# Mutating a nanobody against chorismate mutase

The target was chorismate mutase from *Pseudomonas mandelii*: MSKIIQNTSKTEIKTPGDCADLGDIRNAIDALDEQIIQIMGQRMSFVRAASRFKPSESSIPAPDRVAQMLPQRREWAEVAGLNADFIEQLYSQIINWYISEQIDYWRQQRGLA

The starting nanobody was: QVQLQESGGGLVQPGGSLRLSCAASGSISEIVAEGWYRQTPGNQRELVATITSDGTINYADSLKGRFTISRENAENTVYLQMNSLKPEDTAIYYCKYLRLTRHHNFIIYWGQGTQVTVSS

The site was mostly helical. The nanobody's CDR3 loop covered a largely nonpolar patch running from the target's Pro61 to Ile103, while its framework met the target's Arg74 and Asp85. Numbering is sequential along each chain rather than following an antibody scheme.

All structures and binding effects here were computed, not measured in a laboratory. Each trial mutated the best nanobody so far, called the working design, and was judged against it.

## Trial 1

Histidine went in place of Asp54, threonine in place of Leu98 and serine in place of Phe106. Asp54 lay near the target's like-charged Asp64, and Leu98 touched its Val66, Ala67 and Leu70. Phe106 contacted the target's Pro61, Pro63, Val66, Ile95 and Ile99, with a backbone hydrogen bond to Asn96.

Predicted binding strength seemed far lower. No reliable complex emerged, plausibly because two small polar residues could not cover the nonpolar patch.

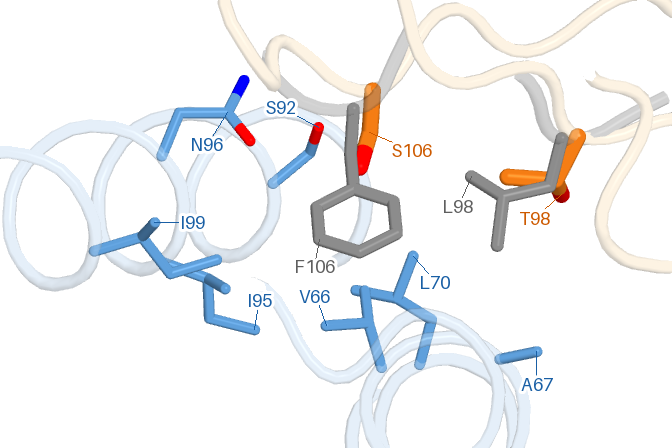
Ser106 and Thr98 near target Val66, Leu70 and Ile95, with old side chains gray, new ones orange and target residues blue. The close-ups each come from a single predicted structure, whose polar contacts are dashed; only those that persist from model to model count as bonds in the text.

## Trial 2

Leucine went in place of His104, isoleucine in place of Phe106 and tyrosine in place of Ile108. His104 touched the target's Pro61 and Ile103, Phe106 its nonpolar patch, and Ile108 its Glu88.

Seemingly, computed affinity was much lower. Tyr108 added contacts with the target's Ser92 and Gln89 backbone, but Ile106 missed its Ile95 and Ile99. Packing lost there and elsewhere may have outweighed the gains.

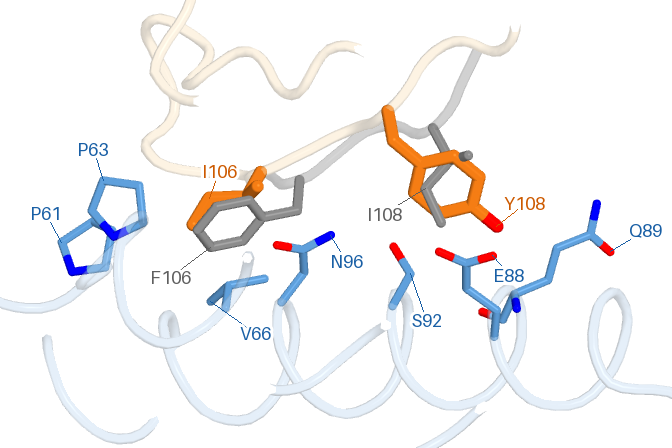
Ile106 and Tyr108 with target Val66, Glu88, Gln89 and Ser92.

## Trial 3

Leucine went in place of Ala33, serine in place of Thr56 and arginine in place of Asn105. Ala33 grazed the target's Ala67, Thr56 had no lasting contact, and Asn105 rested against the target's Asn96.

The thing to know is that these mutations strengthened the predicted interaction, and this became the working design. Leu33 packed against the target's Ala67, which Leu98 released, and Arg105 kept its predecessor's contact. Leucine's longer reach may have helped, though it was not tested alone.

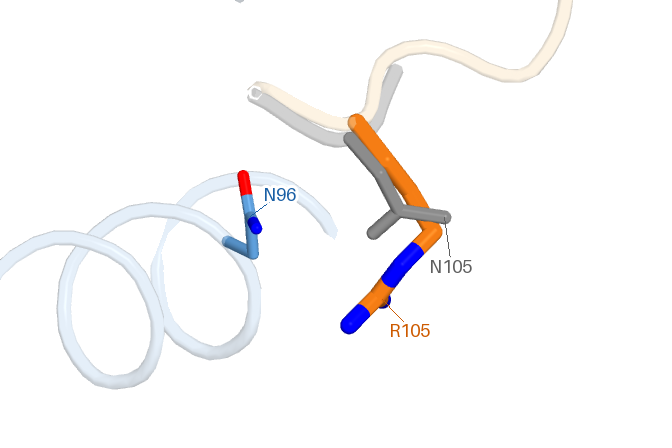
Arginine in place of Asn105, beside target Asn96.

## Trial 4

Isoleucine went in place of Leu33, and leucine in place of both Asp54 and Phe106. These had sat, respectively, by the target's Ala67, Asp64 and nonpolar patch.

The changes badly hurt modelled binding, leaving no trustworthy placement. Removing a possible charge repulsion did not rescue the variant, and shrinking residue 106 may have cost packing.

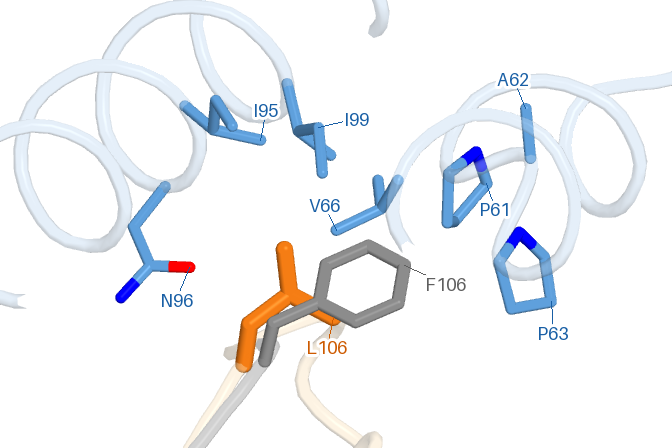
Leucine in place of Phe106, among target Pro61, Val66 and Ile99.

## Trial 5

Serine went in place of Glu34, tyrosine in place of His104 and leucine in place of Arg105. Glu34 had no regular partner, His104 met the target's Pro61 and Ile103, and Arg105 its Asn96.

Predicted binding strength seemed about level, so the working design stayed. The contacts were unchanged, suggesting that position 105 did not require a charge.

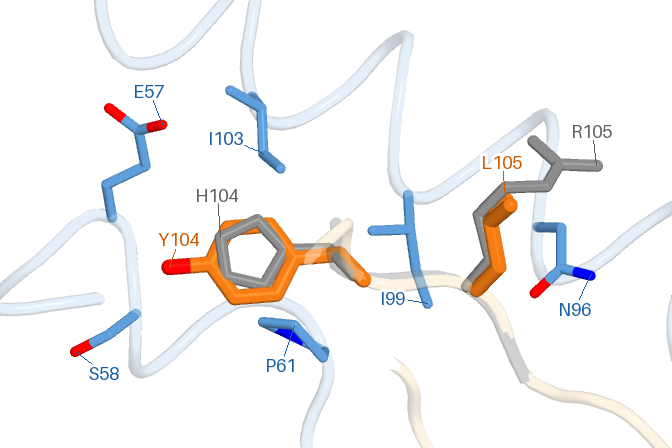
Tyr104 and Leu105 with target Pro61, Asn96 and Ile103.

## Trial 6

Histidine went in place of Leu100, lysine in place of Arg105 and leucine in place of Phe106. Leu100 and Phe106 shared the target's Pro61 and Pro63, while Arg105 touched its Asn96.

Expected affinity was far lower, and the complex was unresolved. Lysine was a conservative swap, so poorer nonpolar cover of the prolines seemed the likelier cause.

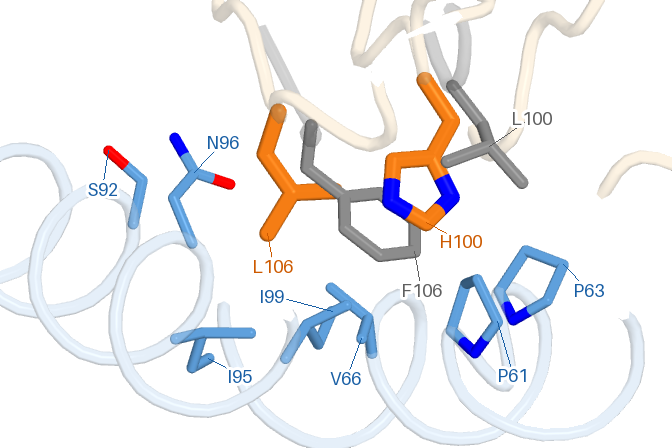
Leu106 and His100 near target Pro61, Pro63 and Val66.

## Trial 7

Tryptophan went in place of Leu100, phenylalanine in place of His104 and glutamine in place of Phe106. All three old residues touched the target's Pro61.

These mutations greatly weakened the predicted interaction and gave no dependable structure. Glutamine's polar amide probably suited the patch poorly, and tryptophan may have crowded it.

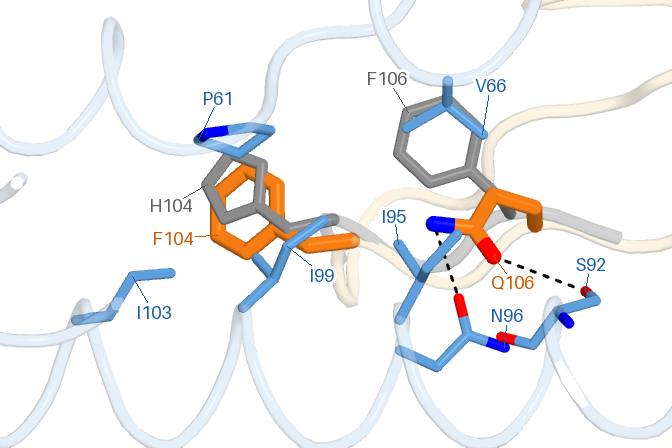
Gln106 and Phe104 near target Pro61, Ile99 and Ile103.

## Trial 8

Tryptophan went in place of Glu30, aspartate in place of Val32 and tryptophan in place of Lys96. Glu30 skimmed the target's Pro63, Val32 packed against it, and Lys96 formed a salt bridge with the target's Glu88.

The changes severely hurt computed binding, and the nanobody's position became uncertain. Losing the salt bridge, or setting a charge against proline, could explain this.

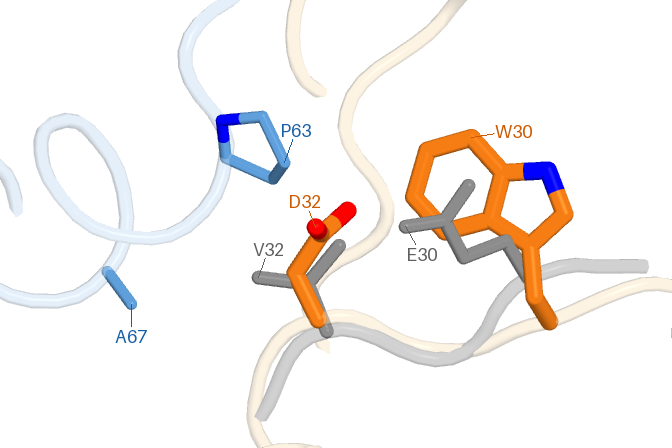
Asp32 and Trp30, overlaid on the working design's pose, near target Pro63 and Ala67.

## Trial 9

Valine went in place of Thr52, asparagine in place of Arg105 and arginine in place of Ile108. Thr52 brushed the target's Ala67, Arg105 met its Asn96, and Ile108 its Glu88 and Ser92.

Predicted binding strength seemed much lower, with no credible arrangement. Asn105 had been tolerated at the start, so suspicion fell more on the others, especially the long, charged Arg108.

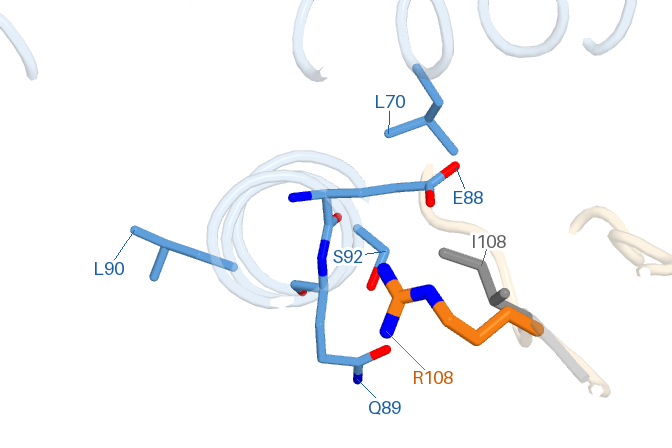
Arg108, overlaid on the working design's pose, near target Leu70, Glu88 and Ser92.

## Trial 10

Tyrosine went in place of both Lys96 and Leu98, and proline in place of Phe106. The old residues engaged the target's Glu88, Leu70 and nonpolar patch, respectively.

Modelled affinity fell sharply, and no convincing complex formed. Tyrosine cannot make a salt bridge, and proline lacks both an aromatic ring and a backbone NH, so several losses probably combined.

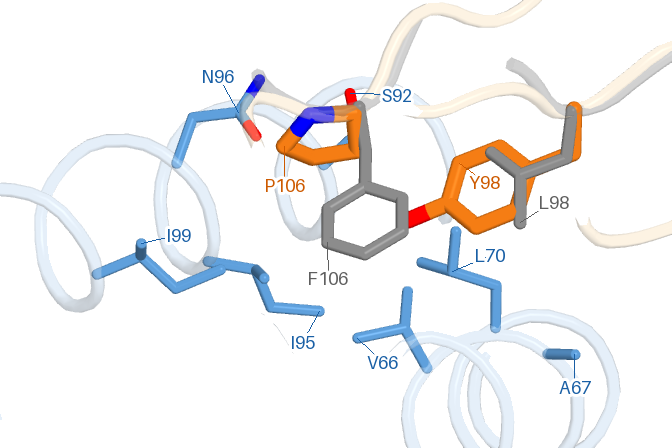
Pro106 and Tyr98, overlaid on the working design's pose, near target Val66, Leu70 and Asn96.

## Trial 11

Tyrosine went in place of Glu30, glutamate in place of Asp54 and methionine in place of Phe106. These had lain by the target's Pro63, Asp64 and nonpolar patch, respectively.

The predicted interaction was greatly weakened. Tyr30 found no stable partner, and Glu54 kept the like-charge pairing. Met106 missed the target's Ile99, hinting that a flexible chain was a poor substitute for the ring, despite extra packing by Leu98 and Ile108.

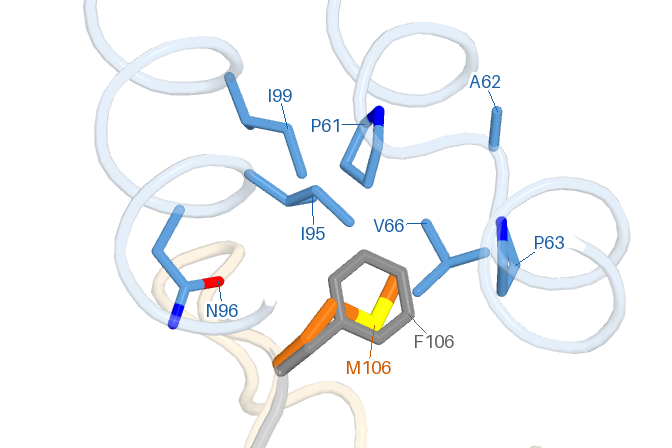
Methionine in place of Phe106, among target Pro61, Pro63, Val66 and Ile99.

## Trial 12

Phenylalanine went in place of Ser29, valine in place of Arg99 and tyrosine in place of His104. Only His104 had consistent contacts, with the target's Pro61 and Ile103.

The changes helped predicted binding, and this became the working design. Tyr104 additionally reached the target's Ser58, while Phe29 and Val99 stayed clear. The larger ring may have contributed, but trial 5 had included it without a net gain, so the other mutations may have acted indirectly.

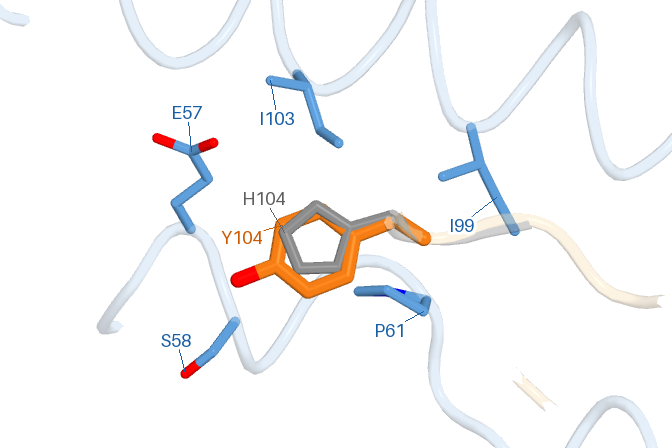
Tyrosine in place of His104, with target Ser58, Pro61 and Ile103.

## Trial 13

Phenylalanine went in place of Leu33, glutamine in place of Leu98 and leucine in place of Phe106. The old residues touched the target's Ala67, Leu70 and nonpolar patch, respectively.

Computed binding strength seemed far lower. Phe33 added the target's Pro71, but Gln98 made only glancing contacts and Leu106 packed against Val66 alone. The thinner nonpolar contact was a likely cause.

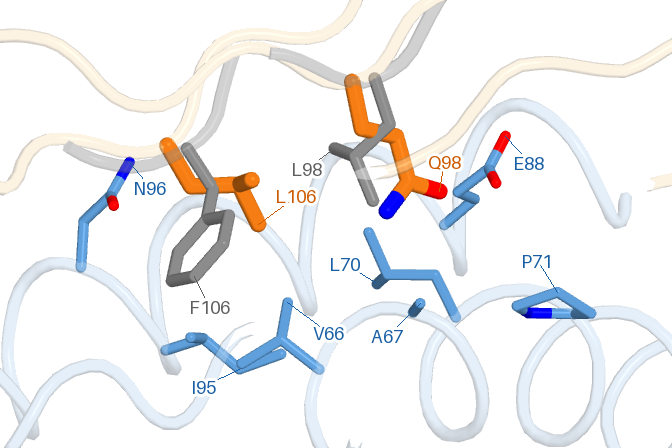
Leu106 and Gln98 near target Val66, Leu70 and Asn96.

## Trial 14

Serine went in place of Tyr104, isoleucine in place of Arg105 and histidine in place of Ile108. Tyr104 covered the target's Ser58, Pro61 and Ile103, Arg105 its Asn96, and Ile108 its Glu88.

Predicted affinity was much lower. His108 hydrogen-bonded to the target's Ser92, but Ser104 and Ile105 scarcely reached the surface. Serine was probably too small to replace a ring.

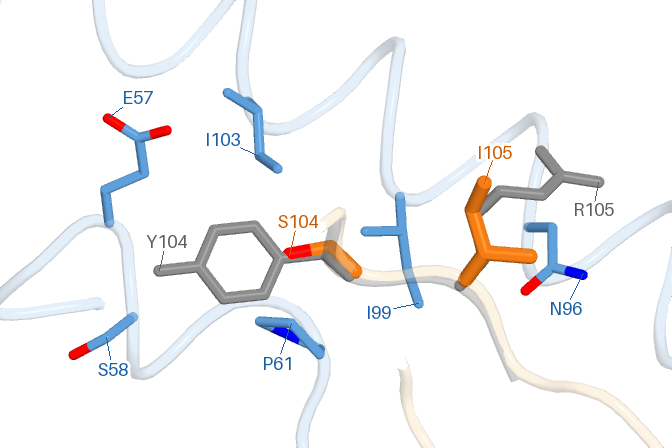
Ser104 and Ile105 near target Pro61, Asn96 and Ile103.

## Trial 15

Isoleucine went in place of Val32, glutamine in place of Lys96 and phenylalanine in place of Leu100. Val32 touched the target's Pro63 and Ala67, and Leu100 its Pro61 and Pro63. Lys96 paired with the target's Glu88, close to its like-charged Arg74.

These mutations weakened the modelled interaction. Ile32 and Phe100 kept the old contacts, while Leu33 shifted from the target's Ala67 to Pro71. Gln96 reduced the salt bridge to a hydrogen bond, which may explain the decline.

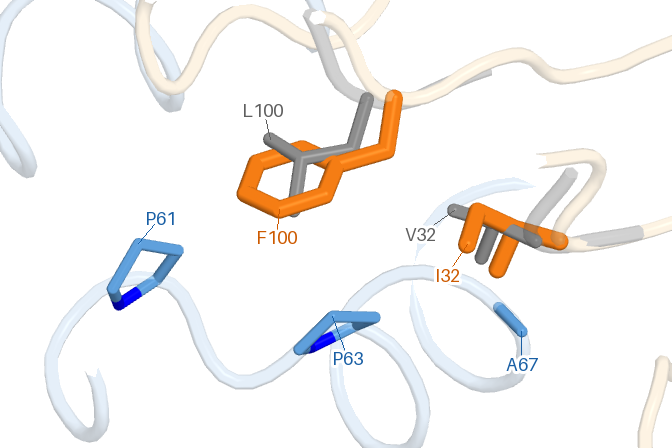
Ile32 and Phe100 with target Pro61, Pro63 and Ala67.

## Trial 16

Phenylalanine went in place of Leu33, proline in place of Tyr104 and leucine in place of Phe106. Leu33 touched the target's Ala67, while both rings converged on its Pro61.

The changes badly hurt predicted binding. Phe33 kept its partner, but Pro104 lost the target's Ser58, and Leu106 lost its Pro61, Pro63 and Ile99. Both CDR3 replacements apparently lacked reach.

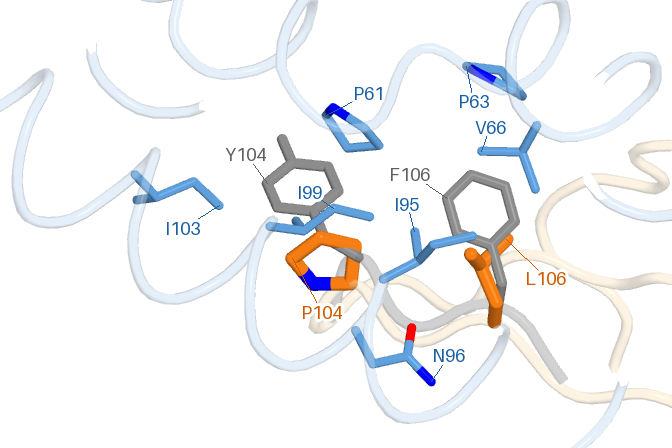
Leu106 and Pro104 near target Pro61, Val66, Ile95 and Ile103.

## Trial 17

Proline went in place of Leu33, tryptophan in place of Phe106 and valine in place of Ile108. The old residues met the target's Ala67, nonpolar patch and Glu88, respectively.

Expected binding strength seemed far lower. Trp106 hydrogen-bonded to the target's Pro61 backbone but lost its Ile95 and Ile99, suggesting a poorer fit. Pro33, Val108 and the unchanged Val32 all lost packing too.

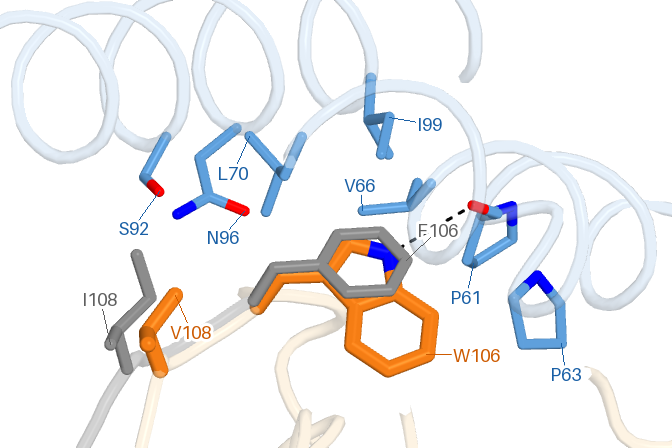
Trp106 and Val108 near target Pro61, Val66, Leu70 and Ile99.

## The final design

The best design came from trial 12 and retained the mutations of trial 3. It was predicted to bind far better than the start, with a confidently modelled interface: QVQLQESGGGLVQPGGSLRLSCAASGSIFEIVLEGWYRQTPGNQRELVATITSDGSINYADSLKGRFTISRENAENTVYLQMNSLKPEDTAIYYCKYLVLTRHYRFIIYWGQGTQVTVSS

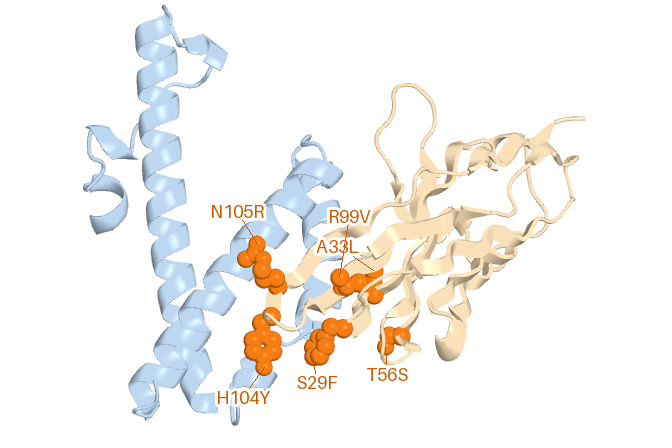
The final complex, with the target pale blue, the nanobody pale orange and mutated side chains as orange spheres.

## What the target wants

The predictions favored phenylalanine at nanobody position 106, spanning the target's Pro61, Pro63, Val66, Ile95 and Ile99, with a backbone hydrogen bond to Asn96. Every variant replacing it fared far worse, although each carried other mutations.

Around it, they favored a ring such as tyrosine at 104 and aliphatic side chains at 32, 33, 98, 100 and 108. Lys96 supplied a salt bridge to the target's Glu88, and the nanobody's Arg45, never mutated, supplied another to Asp85. Position 105 appeared more tolerant.

The predictions argued against shrinking these packing residues, making them polar or proline, or removing the charge at 96. New hydrogen bonds did not appear to repay lost nonpolar contact.